The starting design is a nanobody that sits against a Roadblock/LAMTOR2 domain-containing protein from Nitrosotalea, touching it with all three CDR loops and part of its framework. Structures and binding changes alike come from a computational model, and none has been measured.

Target: MNTTKTVKFDQICKSMLNIDRNVRSVAIMDRNGRLIHSETHRGFTQPSFDKWNNVHYMECTFDISLGAKFDDLYGPIRYHHSGHDDFMMFSFPYHKNIIIVTSTKKVSPIAFATKISKFINGVTV

Starting binder: EVQLVESGGGVVQPGGSLRLSCVASRIVSDLEFMAWYRQTPGNQRDWLATISRDGSASYADSVKGRFTVSRDNAKNTVYLQMNSLRPEDTALYYCRDLINGYWGQGTLVTVSS

The two are predicted to dock like this:
Amino acid sequence: MNTTKTVKFDQICKSMLNIDRNVRSVAIMDRNGRLIHSETHRGFTQPSFDKWNNVHYMECTFDISLGAKFDDLYGPIRYHHSGHDDFMMFSFPYHKNIIIVTSTKKVSPIAFATKISKFINGVTV
Amino acid sequence: EVQLVESGGGVVQPGGSLRLSCVASRIVSDLEFMAWYRQTPGNQRDWLATISRDGSASYADSVKGRFTVSRDNAKNTVYLQMNSLRPEDTALYYCRDLINGYWGQGTLVTVSS
């Protein structure tokens, strides 16, 4: 087990929870849609990676990873976002991984995604 | 390298106020996200508030309405104004550079009943 990488992803997820009170959860996925690490704010239910939630997170991951094969055509994707009645979901490229952030619905999607992107762009590998 | 130094801790009666400061020396980054945490013995550090470089702030429910974070970017300093202090606010208070993961040494706040 590579404890150095686990500590890095743990630190990233825990820090991202504290960027804004509206962050519900942060998950880091590999490009094949497998969960590497996740953290959830104490006031929210931790995401279950059961059959249906796993499929949805994989779909969010593939939106980013599939889009990357078109980078020469459209430029790099910055994020994907879906708005739901009770929460928001955001997907961001981060090197060879994908970061998925969920938030309360009390955010402006563009401003929130910009804030998260500032964090991600500041973190070194 | 950056060094974060907290100050302003002390002993105060319940209902009192304190203002903490966190000065960043040897500027390494723009300090985009600065946060305050606190820790009691035997427990993990609890997040209290985060302030962005543009001055926007977010607070944990436990301190919202009583604590105010602010910053002076020209002085690389972040402040935590603590009002209506309670005995349960007794803790070691830390500032943190969220992006780079740096911690200060902490400043002790004691609210004696």
């Amino acid at each position: 087990m590579n404890t150095t990488k686990t500590v890095k992803f743990d630190q990233i997820c825990k820090s991202m929870l504290n960027i804004d009170r509206n962050v519900r959860s942060v998950a880091i996925m590999d490009r094949n849609g497998r969960l590497i690490h996740s953290e959830t704010h104490r006031g929210f239910t931790q995401p279950s990676f059961d059959k249906w939630n796993n499929v949805h997170y994989m779909e969010c991951t593939f939106d980013i990873s599939l889009g990357a094969k078109f980078d020469d055509l459209y430029g790099p994707i910055r994020y994907h976002h879906s708005g739901h009645d009770d929460f928001m979901m955001f997907s961001f490229p981060y090197h060879k991984n994908i970061i998925i952030v969920t938030s309360t619905k009390k955010v402006s999607p563009i401003a929130f995604a910009t804030k998260i992107s500032k964090f991600i762009n500041g973190v070194t590998v | 390298e950056v060094q974060l130094v907290e100050s302003g801790g002390g002993v105060v009666q319940p209902g009192g106020s304190l203002r903490l400061s966190c000065v960043a020396s040897r500027i390494v980054s723009d300090l985009e996200f600065m946060a305050w945490y606190r820790q009691t013995p035997g427990n993990q550090r609890d997040w209290l508030a985060t302030i962005s470089r543009d001055g926007s702030a977010s607070y944990a429910d436990s301190v919202k309405g009583r604590f105010t974070v602010s910053r002076d970017n020209a002085k690389n300093t972040v402040y935590l104004q603590m009002n209506s202090l309670r005995p349960e606010d007794t803790a070691l208070y830390y500032c943190r550079d969220l992006i780079n993961g740096y911690w200060g040494q902490g400043t002790l706040v004691t609210v004696s009943s």

Residues are numbered sequentially along each chain, with no antibody scheme. The binder's F33 packs against the target's I19, K115, K118 and F119, and its I99 against F119, G122 and V123, all in helices. Binder residues Y37, W47 and T50 hydrogen-bond to the target's N18, while S58, Y59 and D61 engage R21 in a target loop.

Each mutant carries one replacement and is compared with the template, the best design so far.

## S29D in CDR1

Is S29D worth pursuing? Not for binding, which is predicted to be about the same. Neither serine nor aspartate makes steady contact with the target. Elsewhere, binder F33 picks up target S15 and binder Q44 hydrogen-bonds to target R21, with no clear benefit. The template stays.

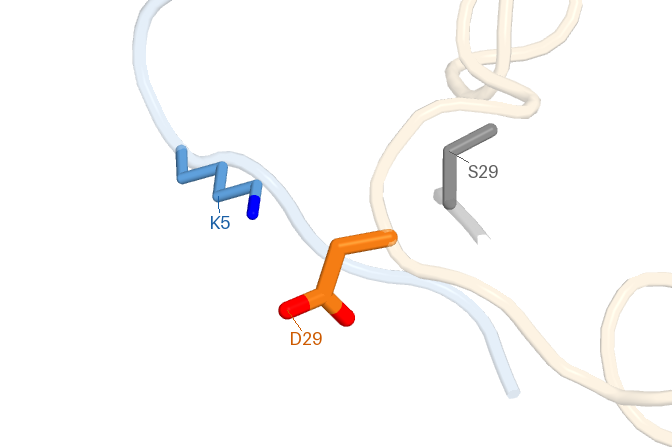
S29D near the target's K5, with the old side chain in gray, the new one in orange and target residues in blue. The close-ups each come from a single predicted structure, whose polar contacts are dashed; some don't hold up in repeat predictions, and the text doesn't count them.

## S56N in CDR2

Does S56N weaken the interaction? Yes, the predicted interaction is far weaker. The serine only grazes the target's K115, and with asparagine the model cannot place the binder reliably. So slight an original contact does not explain the loss.

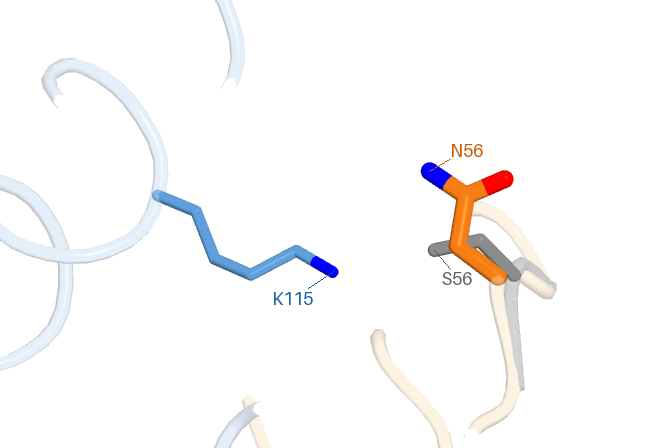
S56N laid onto the template's pose, beside target K115.

## L98K in CDR3

Would a colleague be right to expect poorer binding from L98K? Yes, it is predicted to bind far more poorly. The leucine brushes the target's S15, N18, I19 and F119, while the lysine mutant finds no dependable pose. A charge is probably unwelcome beside the greasy I19 and F119.

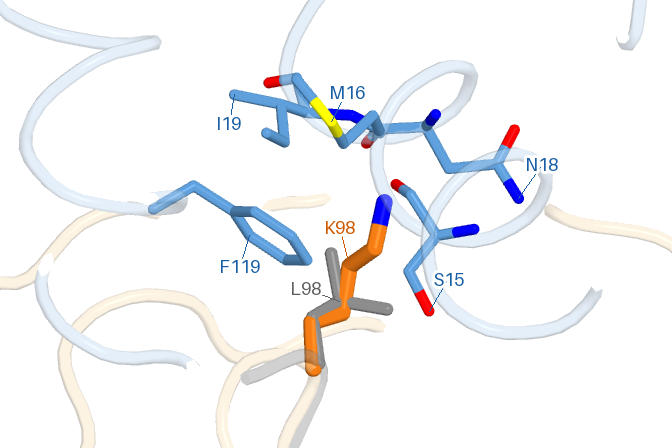
L98K laid onto the template's pose, with target S15, M16, N18, I19 and F119.

## R96L in CDR3

In the model, does R96L tighten or loosen the complex? It loosens it greatly, leaving the binder's position uncertain. The arginine hardly reaches the target's S15, so direct contact says little here. It may instead help hold CDR3 in shape.

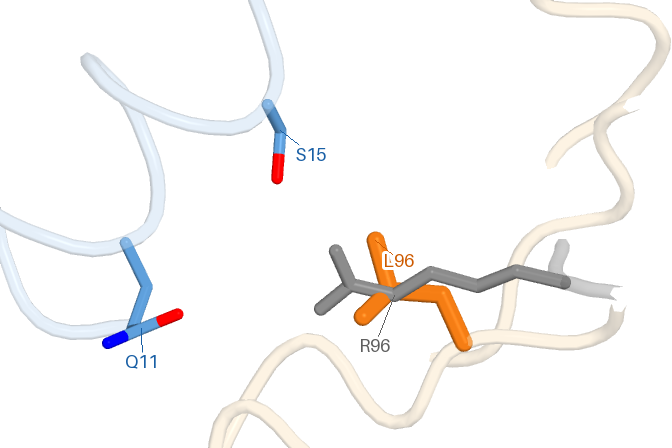
R96L with target Q11 and S15.

## S52N in CDR2

How does S52N affect the favourability of binding? The computed favourability falls steeply. The serine lies at the edge of contact with the target's K115, and the mutant has no trustworthy pose. Perhaps there is too little room for asparagine, though the contacts do not show this.

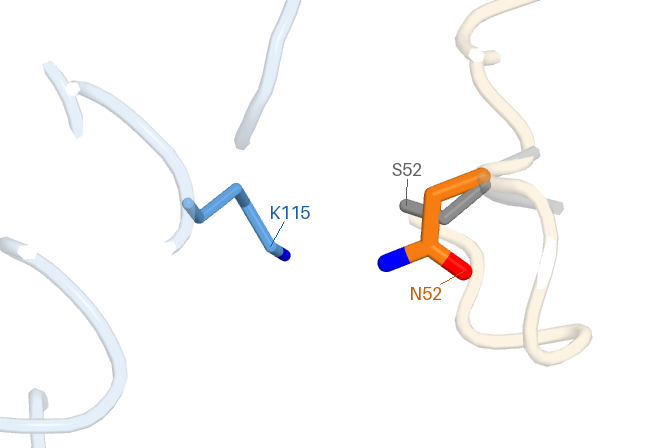
S52N laid onto the template's pose, beside target K115.

## S56D in CDR2

Is S56D worth pursuing for binding? Yes, it is predicted to bind better. Where serine merely skimmed the target's K115, aspartate forms a salt bridge with it, despite sitting near the target's like-charged D20. The pose shifts, binder D54 gains a salt bridge to target K118, and binder L98 packs against target I19.

Asparagine is nearly the same size and fared badly here, so the negative charge is the likely source of the gain. This mutant becomes the template.

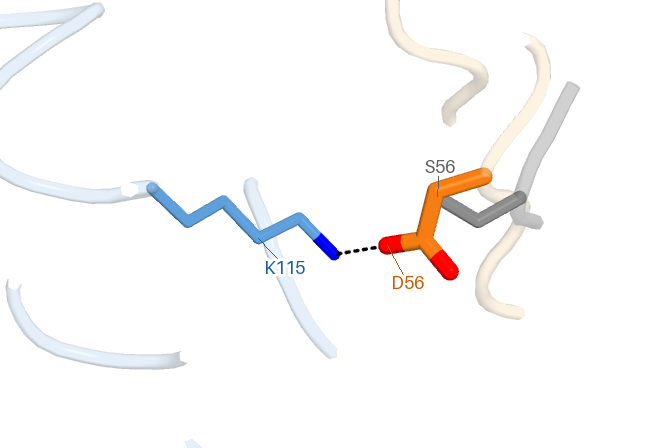
S56D with target K115.

## N100R in CDR3

Does N100R weaken the interaction? No, the modelled interaction is essentially unaffected. The asparagine only just reaches the target's Q11, and the arginine has no lasting contact. This position seems peripheral, and the template keeps its asparagine.

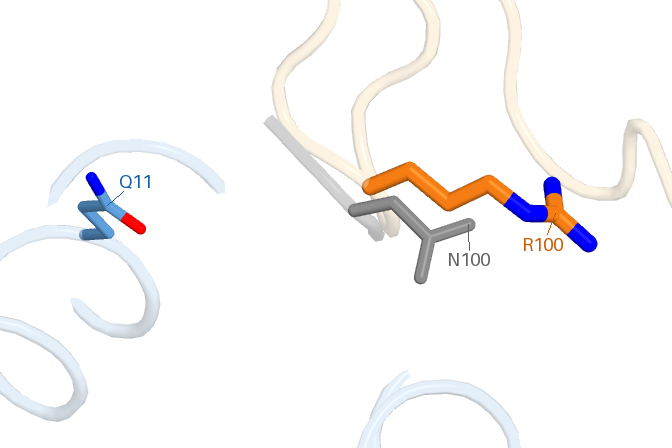
N100R near target Q11.

## L98D in CDR3

Is it true that L98D binds more poorly than the template? The prediction says yes, by a wide margin. The template's leucine now packs against the target's S15 and I19, and its backbone hydrogen-bonds to S15. With aspartate, no reliable pose emerges. Both charges have now fared badly, suggesting that this spot prefers a nonpolar side chain.

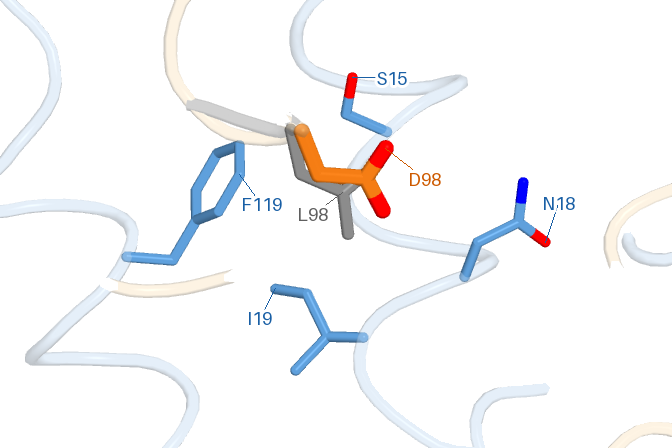
L98D laid onto the template's pose, with target S15, N18, I19 and F119.

## F33P in CDR1

Does F33P tighten or loosen the modelled complex? It loosens it severely. The phenylalanine lies against the target's I19, K115, K118 and F119, whereas the proline mutant cannot be placed with confidence. Lysines have long hydrocarbon stems, so this patch is greasier than it sounds. Proline probably leaves it uncovered and may also distort the binder's backbone.

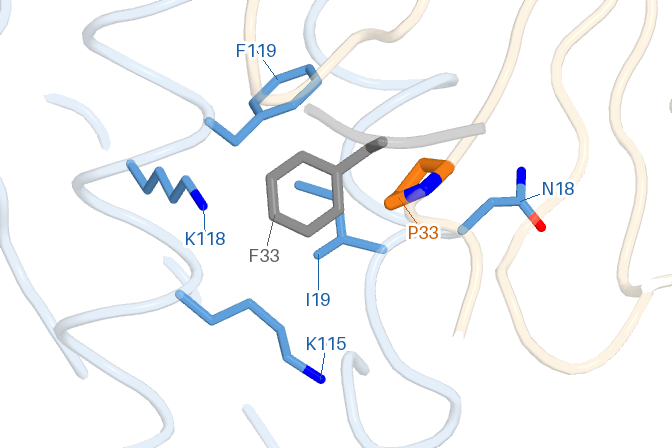
F33P with target N18, I19, K115, K118 and F119.

## F33Y in CDR1

What does F33Y do to the favourability of binding? It drops sharply in the prediction. Tyrosine keeps the ring that packs against the target's I19, K115, K118 and F119, yet the pose becomes uncertain. The added hydroxyl may not fit, or may be buried without a hydrogen-bond partner.

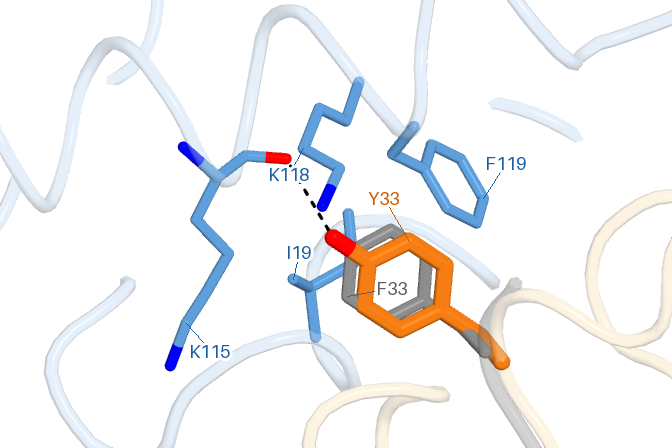
F33Y with target I19, K115, K118 and F119.

## I99V in CDR3

Is I99V worth pursuing? No, it is predicted to bind worse. Isoleucine rests on the target's F119, G122 and V123. Valine, in a shifted pose, instead meets the target's Q11 and K14 and makes a backbone hydrogen bond to N18. Binder E32 loses its packing against target K118, although binder D56 escapes the like charge of target D20. Isoleucine's extra carbon seems to help anchor the loop on the nonpolar patch.

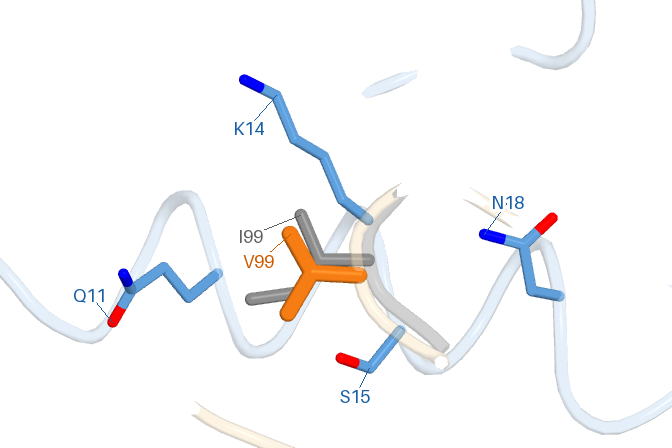
I99V with target Q11, K14, S15 and N18, the old binder laid onto the new pose.

## E32D in CDR1

Does E32D weaken the interaction? Yes, the model has it much weaker. Glutamate packs along the target's K118, which the shorter aspartate scarcely reaches. The charge is unchanged, so reach appears to matter, although this contact alone may not account for so large a drop.

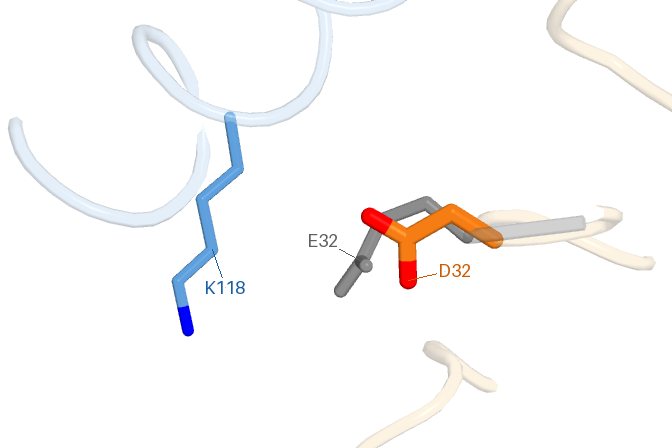
E32D with target K118.

## L98N in CDR3

Should a colleague expect L98N to bind more poorly than the template? Yes, predicted binding is far poorer. Leucine's contacts with the target's S15 and I19 give way to an unresolved pose. Asparagine is neutral and roughly leucine-shaped, so taken with lysine and aspartate, it points to polarity in general as the problem.

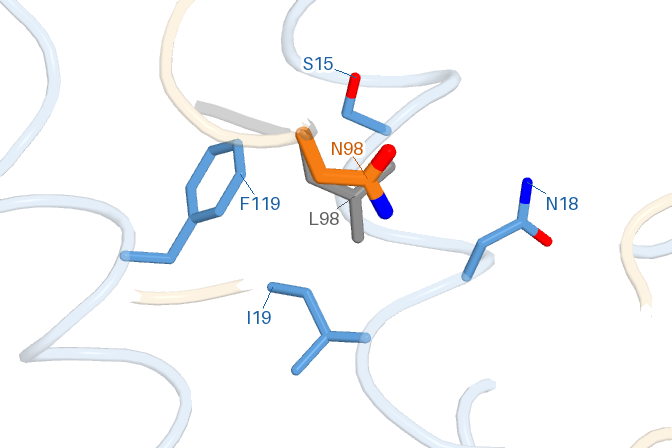
L98N laid onto the template's pose, with target S15, N18, I19 and F119.

## T50N in CDR2

In the model, does T50N tighten or loosen the complex? It loosens it a great deal, and no convincing pose remains. Threonine hydrogen-bonds to the backbone of the target's N18 while packing against I19. Asparagine can also form hydrogen bonds, but it has a different reach and no methyl group, so it probably cannot do both jobs.

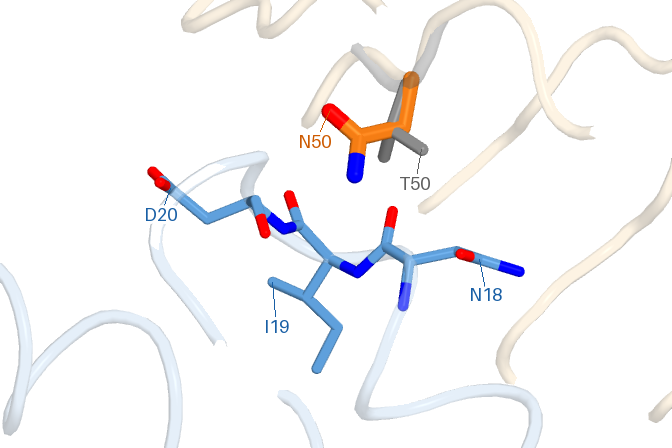
T50N laid onto the template's pose, with target N18, I19 and D20.

## Y59W in CDR2

How is the favourability of binding affected by Y59W? The computed value is about the same. Tyrosine hydrogen-bonds to the target's R21 through its backbone, while tryptophan retains only a glancing contact. Neither the ring's identity nor that bond seems decisive, and the template is unchanged.

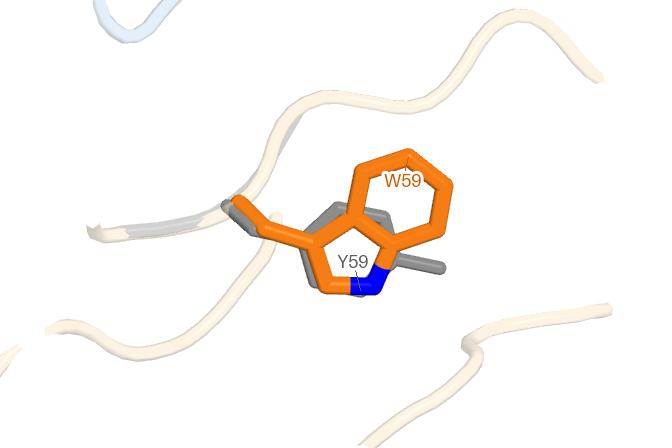
Y59W, with no target residue close enough to be drawn.

## F33I in CDR1

Is F33I worth pursuing for binding? No, it is predicted to bind far worse. Phenylalanine's packing against the target's I19, K115, K118 and F119 is replaced by an uncertain pose, even though isoleucine is also hydrophobic. Together with proline and tyrosine, this suggests that the site needs a flat ring with no polar tip.

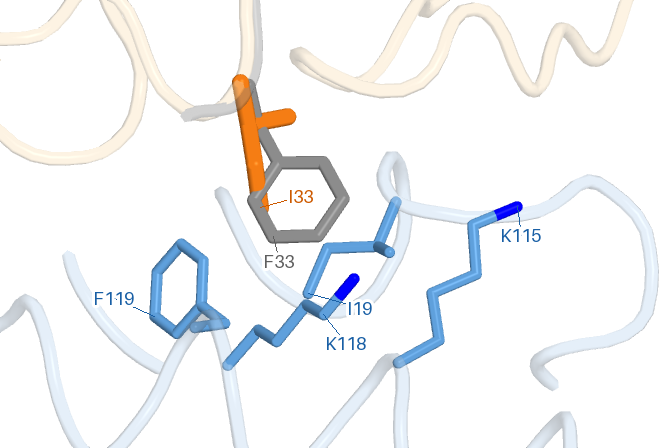
F33I laid onto the template's pose, with target I19, K115, K118 and F119.

## Y59P in CDR2

Does Y59P weaken the interaction? No, the predicted interaction tightens. Proline keeps the backbone hydrogen bond that tyrosine made to the target's R21 and adds nothing new, so the contacts do not explain the gain. Its ring may stiffen the backbone in a useful shape, which neither tyrosine nor tryptophan could do in the same way. The template now carries both S56D and Y59P.

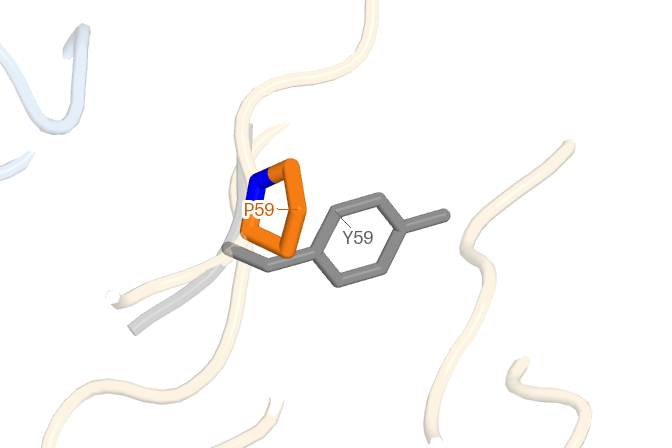
Y59P, with no target residue near enough to show.

## D54G in CDR2

Is a colleague right to suspect that D54G binds more poorly than the template? Yes, far more poorly, according to the prediction. Aspartate forms a salt bridge with the target's K118. Glycine makes no stable contact, and the binder adopts a different pose. The lost charge pair is a likely cause, and a floppier loop may contribute.

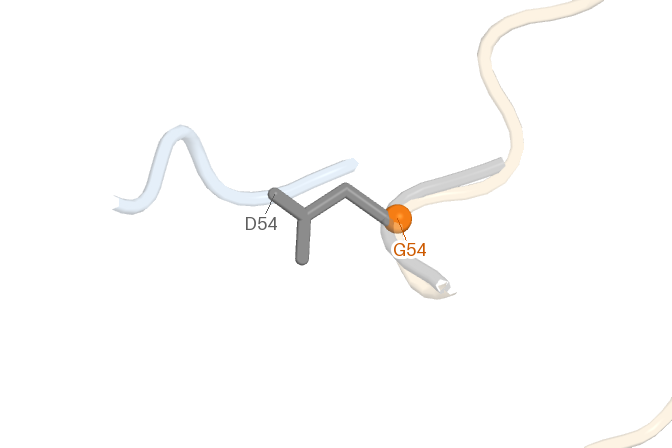
D54G, with the old binder laid onto the new pose and no target residue close enough to be drawn.

## What this target wants

The best design carries S56D and Y59P. It is predicted to bind far better than the starting design, with moderate confidence in the modelled interface.

Final binder: EVQLVESGGGVVQPGGSLRLSCVASRIVSDLEFMAWYRQTPGNQRDWLATISRDGDASPADSVKGRFTVSRDNAKNTVYLQMNSLRPEDTALYYCRDLINGYWGQGTLVTVSS

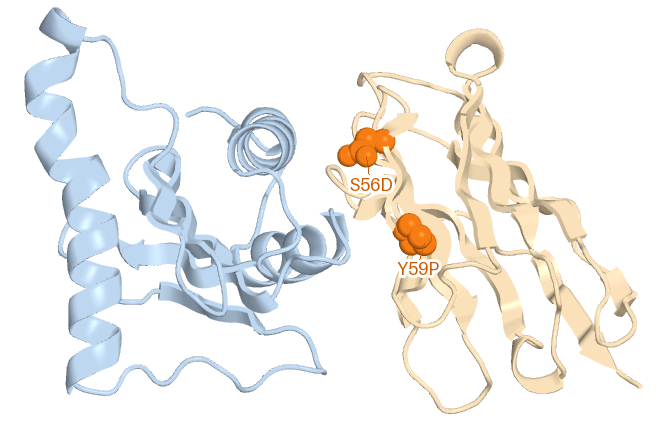
The final complex, with the target in pale blue, the binder in pale orange and the side chains changed by S56D and Y59P as orange spheres.

The predictions favor a closely fitted nonpolar core. Binder F33 covers the target's I19, F119 and neighbouring lysine stems, L98 sits against S15 and I19, and I99 reaches F119, G122 and V123. Each is preferred to every replacement tried.

Around that core, they favor acidic binder side chains facing the target's lysines: D56 for K115, and D54 and the long E32 for K118. Binder T50 suits the target's N18 and I19, and proline is the preferred residue at binder position 59, beside target R21. The binder's Y37 and W47 also hold target N18, and its S58 and D61 hold target R21, but these positions are untested.

The predictions argue against polar or charged residues at binder position 98, shorter side chains at 32 and 99, glycine at 54, and asparagine at 50, 52 or 56. They also favor keeping the binder's S52 and R96, however light their contacts look. Binder positions 29 and 100 tolerate the replacements tried but gain nothing from them.